The target is the bacterial flavoprotein WrbA.

Target sequence: MNARKRLLIVFHSQTGNTARLAEAVLRGAQRVEETDTELKRAFDTRSEDLLVSDGVLLGTPENFGYMSGALKDFFDRTYYACEGKLVGMPYAVFISAGNDGRGAVREIGRIANGYRWKSVAEALIVRNPIKDENLLAAEELGEAMAAGLAMGIF

Starting binder sequence: SAEIQRQIRETIGRIRMIRALIAKNQTKLAAVTGLYEGAKAALGPDAPETKELFARVRGTRSIISLLRFLLEDDQELLAELRRQ

Predicted starting complex, target first:
């Protein structure tokens, strides 16, 4: 029996929108029985959580064209402890935004490049208010990510 | 260089694997779509069984889309490596 793959979902939410997306992502990922998925708030997530993970999903509102301060704090706290240890980590992002959300995706991408992570899915950008179709898309992202880990394609 | 040739072989291997997984999931998509259409015709689009099968159709499509995203990335990487 191969070791089970671990998917970590790290998120921050201020108004609840990103939390709703994160919960949908978790629901989708949990449909893949072969992958163990954990949902954690950014402030509660430590380097040790990343170091045992096989893939990571990052969720944040877009605030003024950037990620939330909480997600940035997560990166600041984990970078040097993980430096050189997570090369090729598969990641994807989900964003709740009042505007286009692309600033947050771009800036997360710059940091992920520093970690040498690999973007493995198109970013999910949801303009508020969140609709049922957006929650379905979040479930699909989580399921696809968990399935990709289980299949060993990343 | 030997390192570049190693990376080329690994990338070709991933491309083959991804293509095989796409084909497998396309077969699964066809099967689950047939079940969905049957449930829709017999029970209607709002029946719980029909909605569950629709979620399975959408989930399988999303897996295929992710695989195609990765295939494009590896095809671009292969082209770049061959230019070295």
């Amino acid at each position: 029996m191969n070791a089970r793959k671990r998917l970590l979902i790290v998120f921050h939410s201020q108004t609840g929108n990103t939390a709703r997306l994160a919960e949908a992502v978790l629901r989708g990922a949990q449909r893949v029985e072969e992958t163990d998925t954990e949902l954690k708030r950014a402030f509660d997530t430590r380097s040790e959580d990343l170091l045992v993970s096989d893939g990571v999903l990052l969720g944040t509102p877009e605030n003024f064209g950037y990620m939330s301060g909480a997600l940035k704090d997560f990166f600041d706290r984990t970078y040097y402890a993980c430096e050189g240890k997570l090369v090729g980590m598969p990641y994807a992002v989900f964003i709740s935004a009042g505007n286009d959300g692309r600033g947050a995706v771009r800036e997360i991408g710059r940091i992920a490049n520093g970690y040498r992570w690999k973007s493995v899915a198109e970013a999910l950008i949801v303009r508020n208010p969140i609709k049922d179709e957006n929650l379905l898309a979040a479930e699909e992202l989580g399921e696809a990510m968990a399935a990709g880990l289980a299949m060993g394609i990343f | 260089s030997a390192e570049i040739q190693r990376q080329i072989r690994e990338t070709i291997g991933r491309i083959r694997m991804i293509r095989a997984l796409i084909a497998k999931n396309q077969t699964k998509l066809a099967a689950v779509t047939g079940l969905y259409e049957g449930a829709k015709a017999a029970l209607g689009p709002d029946a719980p069984e029909t909605k569950e099968l629709f979620a399975r159709v959408r989930g399988t499509r999303s897996i295929i889309s992710l695989l195609r995203f990765l295939l494009e990335d590896d095809q671009e990487l292969l082209a770049e490596l061959r230019r070295q």

All structures and binding effects described here are predicted by computation, and none was measured in the laboratory.

## Candidate 1: L67F

L67F, in the binder's second helix, is predicted to be strongly deleterious relative to the starting design. Leu67 rests against the target's Ile153, whereas the phenylalanine variant has no reliably modelled binding position. The rigid ring may be too bulky for this hydrophobic contact.

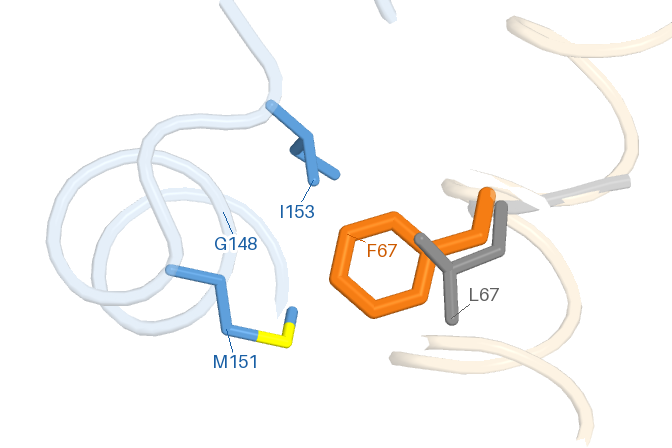
L67F laid onto the earlier pose, with the old side chain gray, the new one orange, and target Gly148, Met151 and Ile153 blue. Each close-up shows one of several predicted models, with close polar atoms joined by dashes; the text follows the consensus of the predictions, so the two can differ.

## Candidate 2: R58H

R58H ranks lower than the starting design, which remains the current lead. Arg58, also in helix 2, lies against target Leu136 and Glu140 and forms a salt bridge with the latter. The variant's placement is uncertain, but a shorter, mostly uncharged histidine probably cannot replace that charge pair.

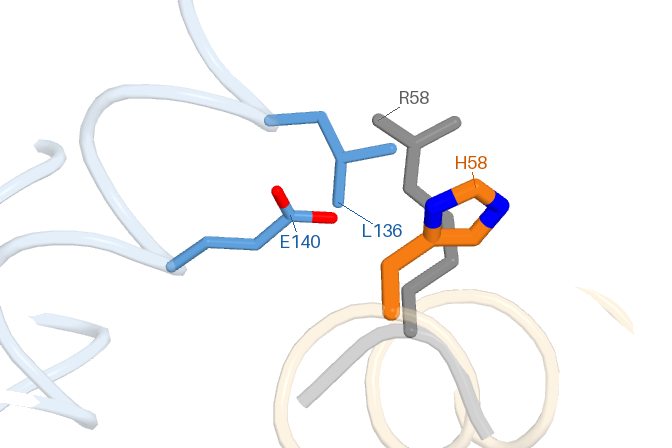
R58H beside target Leu136 and Glu140.

## Candidate 3: F69M

The predicted effect of F69M is negative. Phe69, further along helix 2, covers a target loop at Val120, Ala121 and Glu122. Methionine is hydrophobic too, but lacks the flat face that may suit this loop. No dependable model of the variant complex is available to check that idea.

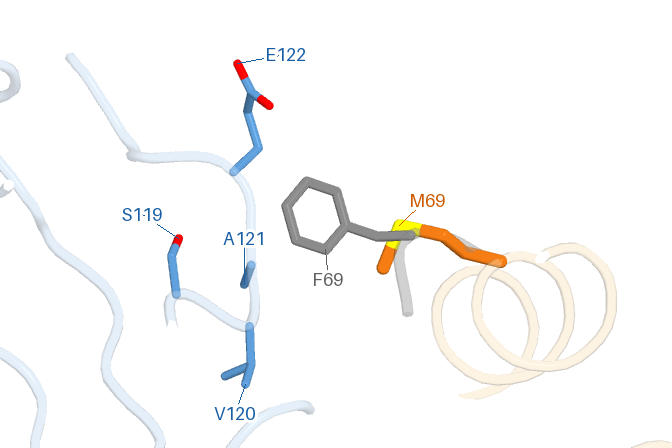
F69M with the target loop from Ser119 to Glu122.

## Candidate 4: D74I

D74I is predicted to be neutral and is not kept. Asp74 in helix 2 has no stable contact with the target. Isoleucine grazes target Glu23, but the binder is modelled in a different pose, so this cannot be read as an addition to the existing interface.

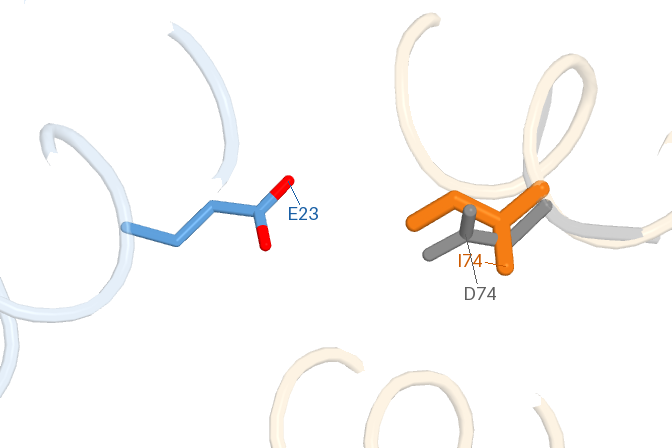
D74I near target Glu23, with the old binder laid onto the new pose.

## Candidate 5: S62H

With S62H, the design ranks far lower. Ser62 in helix 2 sits against target Glu140 and hydrogen-bonds to it. The histidine variant cannot be placed with confidence, perhaps because a ring does not fit where the binder and target helices approach closely.

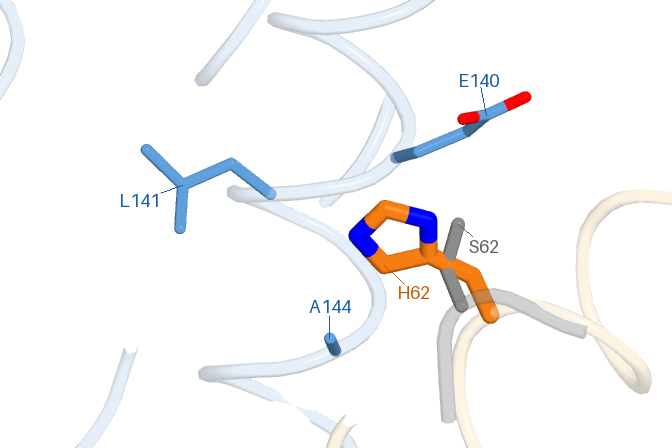
S62H with target Glu140, Leu141 and Ala144.

## Candidate 6: R58L

R58L has a strongly negative predicted effect. Leucine could in principle suit target Leu136, but it cannot reproduce the salt bridge from binder Arg58 to target Glu140. No clear binding arrangement emerges, suggesting that hydrophobicity alone is insufficient here.

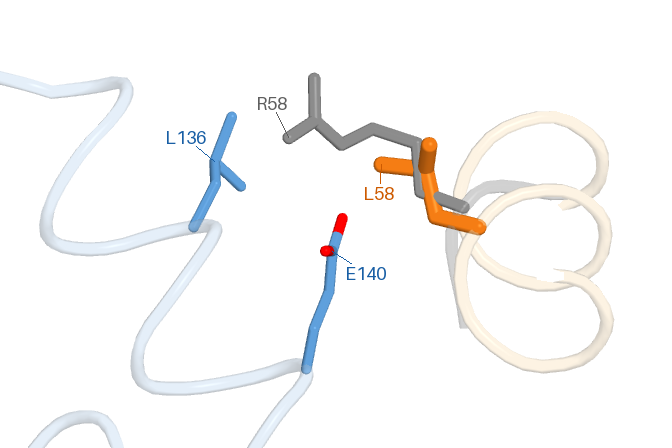
R58L next to target Leu136 and Glu140.

## Candidate 7: R56S

R56S ranks about level with the current lead, which stays unchanged. In this design, Arg56 of helix 2 makes no lasting contact with the target, and neither does serine. That probably explains why this arginine is easier to replace than the binder's nearby Arg58.

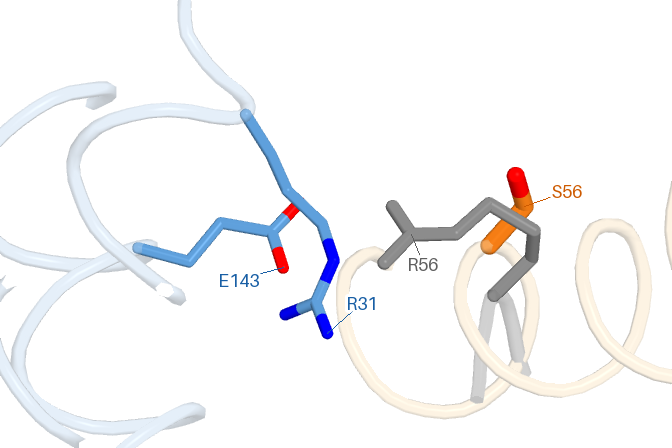
R56S with target Arg31 and Glu143.

## Candidate 8: R58Y

The substitution R58Y is predicted to be strongly deleterious. Tyrosine offers bulk and a hydroxyl group, but no positive charge to pair with target Glu140. Losing the salt bridge is again a plausible cause, although the modelled complex is too uncertain to reveal new contacts.

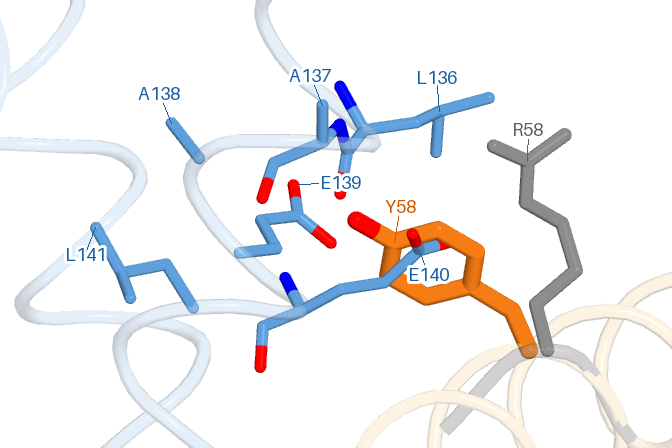
R58Y laid onto the earlier pose, alongside target residues Leu136 to Leu141.

## Candidate 9: S65K

S65K is predicted to be strongly beneficial, and this candidate becomes the current lead. Ser65 in helix 2 has no consistent target partner, while the longer lysine just reaches Glu122 on the target loop. Attraction between opposite charges may help, though so light a contact does not fully explain the size of the gain.

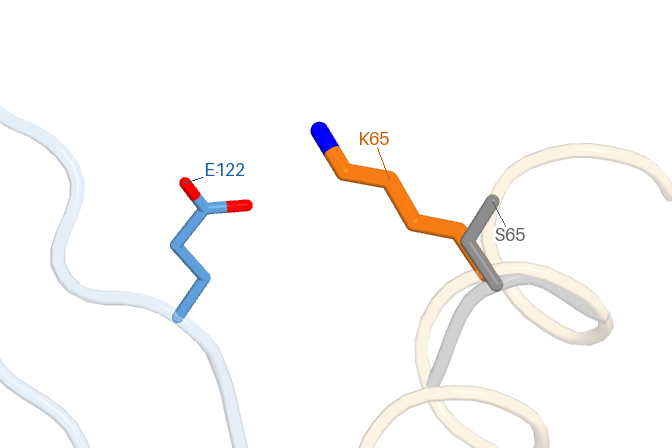
S65K near target Glu122.

## Candidate 10: F69W

F69W ranks lower than the current lead, which now carries Lys65. Tryptophan lies against the same target residues as phenylalanine: Val120, Ala121 and Glu122. The contacts therefore do not explain the decline, though the larger ring may match the loop's shape less well.

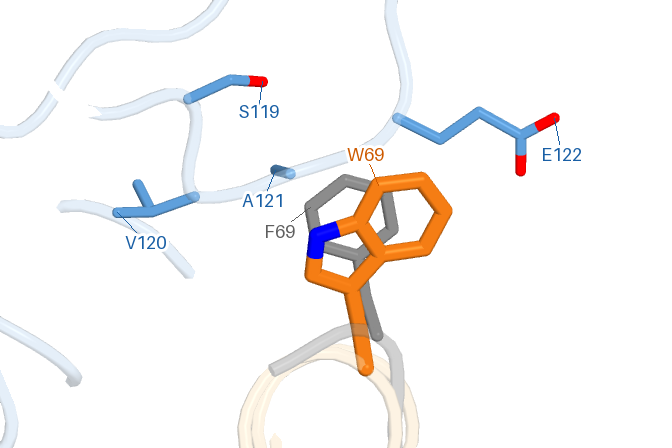
F69W with target Ser119, Val120, Ala121 and Glu122.

## Candidate 11: R58H

Made in the presence of Lys65, R58H again has a negative predicted effect. This time histidine is modelled with a hydrogen bond to target Glu140. That appears to be inadequate compensation for arginine's salt bridge and its packing along target Leu136 and Glu140.

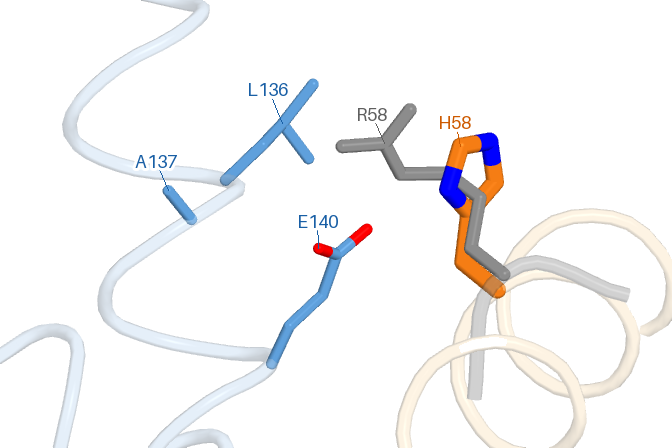
R58H with target Leu136, Ala137 and Glu140.

## Candidate 12: F69R

F69R is predicted to be deleterious. Arginine keeps contact with target Val120 and Ala121 but loses Glu122, despite their opposite charges. A salt bridge that the current lead makes between binder Asp73 and target Lys118 also disappears. Shape seems to matter more than charge at position 69.

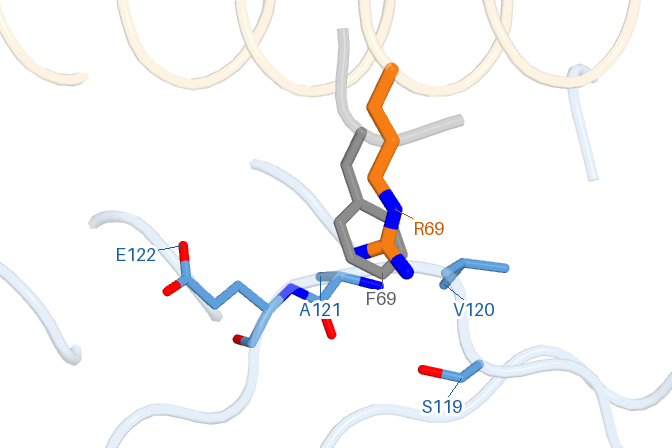
F69R beside target residues Ser119 to Glu122.

## Candidate 13: L70R

The predicted effect of L70R is neutral, so leucine stays. Leu70 in helix 2 nestles against target Val120, Ile153 and Phe154. Arginine retains Val120 and Phe154 but brings its positive charge near target Lys118, whose bridge to binder Asp73 is lost.

Meanwhile, binder Ile18 and Leu66 gain contact with target Ile153, and binder Arg58 gains a salt bridge to target Glu133. These gains may offset the losses.

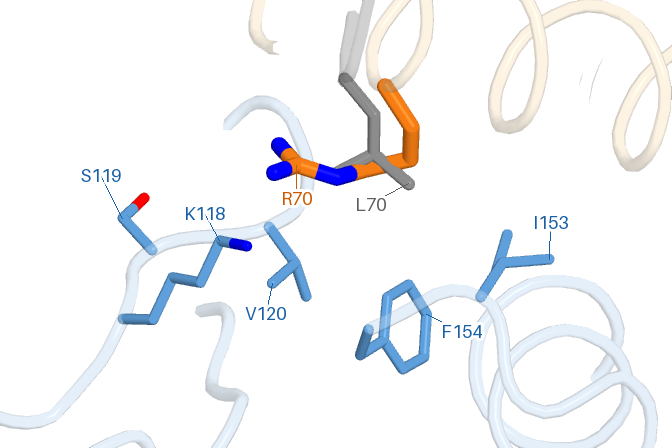
L70R with target Lys118, Val120, Ile153 and Phe154.

## Candidate 14: F69H

The F69H candidate ranks lower. Histidine only brushes target Ser119 and Val120, and binder Asp73 loses its bridge to target Lys118. A smaller, more polar ring apparently covers the loop less well than phenylalanine.

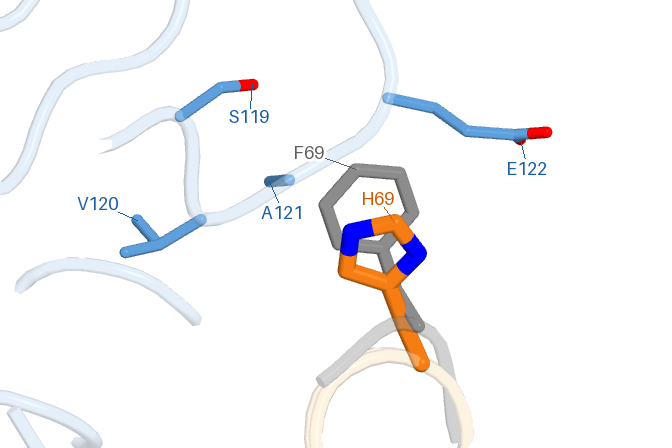
F69H alongside target residues Ser119 to Glu122.

## Candidate 15: F69V

For F69V, the predicted effect is strongly negative. Valine makes no sustained contact with the target, probably because it is too short. Neighbouring contacts suffer as well: binder Leu70 loses target Val120, and binder Asp73 loses target Lys118. This suggests that Phe69 helps seat this whole stretch of the binder.

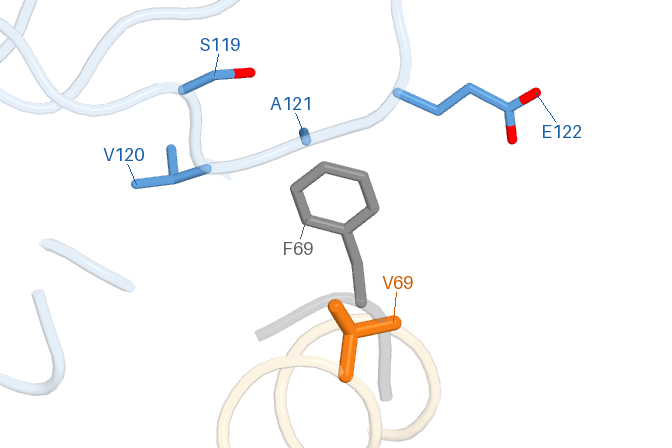
F69V with the target loop spanning Ser119 to Glu122.

## Candidate 16: A55I

A55I ranks higher and joins S65K in the current lead. Ala55 in helix 2 has no regular contact with the target, whereas isoleucine lightly touches target Arg31. The larger side chain may extend the interface by meeting the hydrocarbon portion of that arginine.

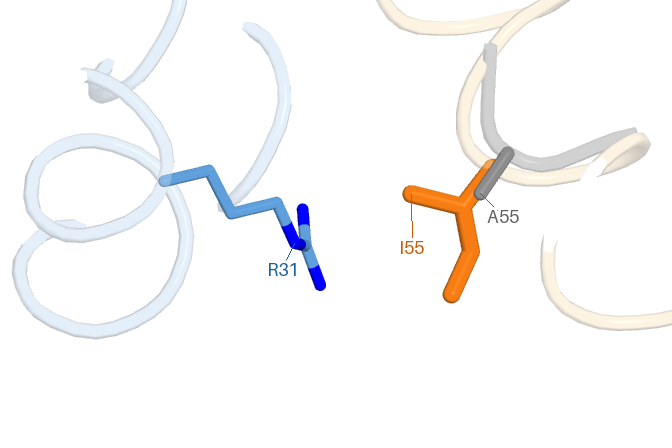
A55I near target Arg31.

## Candidate 17: S62G

S62G has a strongly positive predicted effect and is carried forward. Serine's packing against target Glu140 and its hydrogen bond to that residue's backbone give way to a faint contact between glycine and target Ala144. Binder Leu67 also loses contact with target Ile153.

These changes alone do not explain the gain. Since histidine here ranks far lower, one inference is that space is tight and removing the side chain lets the helices settle together.

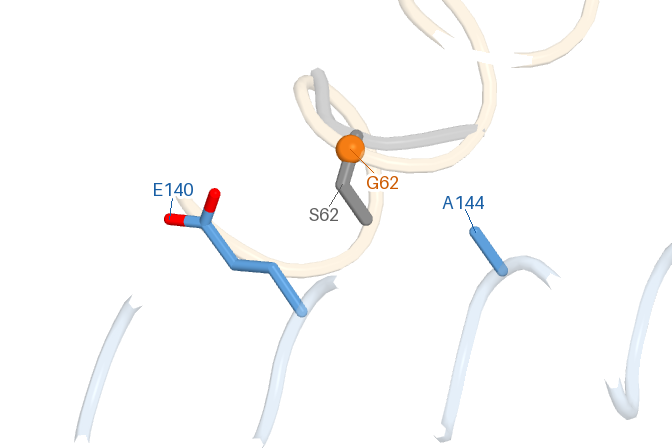
S62G with target Glu140 and Ala144.

## Candidate 18: D73N

D73N is predicted to be neutral and is not adopted. Asp73 in helix 2 forms a salt bridge with target Lys118, while uncharged asparagine merely skims target Ser119. Elsewhere, binder Phe54 gains contact with target Leu136, binder Leu21 loses target Met151, and binder Arg14 approaches the like-charged Lys118. The bridge seems dispensable, though these other shifts may mask its contribution.

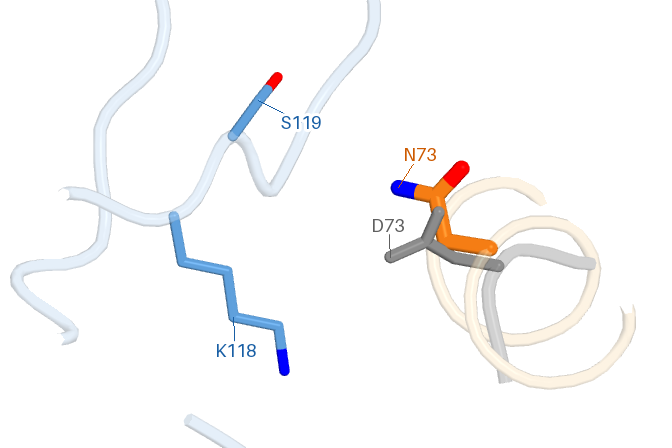
D73N beside target Lys118 and Ser119.

## What WrbA wants from a binder

The best design is candidate 17, which carries A55I/S62G/K65 as its distinguishing residues (A55I/S62G/S65K relative to the start). It ranks far higher than the starting design, and its interface is predicted with confidence.

Final binder sequence: SAEIQRQIRETIGRIRMIRALIAKNQTKLAAVTGLYEGAKAALGPDAPETKELFIRVRGTRGIIKLLRFLLEDDQELLAELRRQ

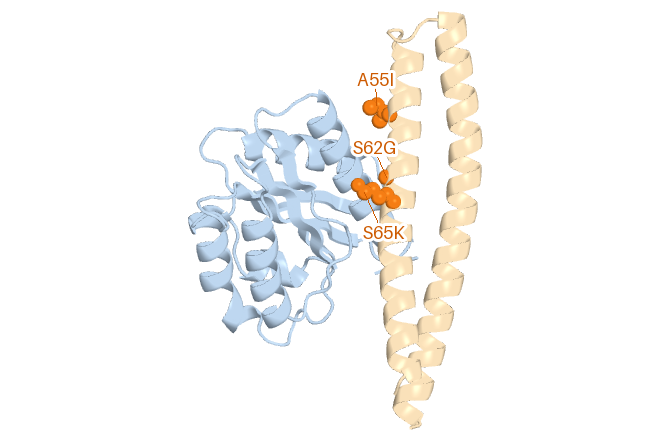
The final complex, with the target pale blue, the binder pale orange and the side chains that differ from the start as orange spheres.

The predictions favor a hydrophobic core carried by binder helix 2. Ile63 meets target Ala144 and Ala147, Leu66 meets target Ala144 and Phe154, and Leu70 meets target Val120, Ile153 and Phe154. Binder Phe69 covers the target loop from Val120 to Glu122 and outranks every replacement tried. From helix 1, Met17 and Leu21 add contacts with target Ile153 and Met151, respectively.

Around this core, the predictions favor long, positive side chains facing target glutamates: in the final model, Arg58 pairs with Glu133 and Glu140, and Lys65 with Glu122. They also favor glycine at binder position 62 and isoleucine at 55, against target Arg31. Binder Asp73 pairs with target Lys118 but appears replaceable. Binder Arg56 pairs with target Glu143 while lying near the like-charged target Arg31, and its neutral substitution comes from a design without that bridge.

The changes to avoid, by these predictions, are a bulky ring at binder position 62 or 67, loss of the arginine at 58, and replacement of Phe69, especially by a short side chain.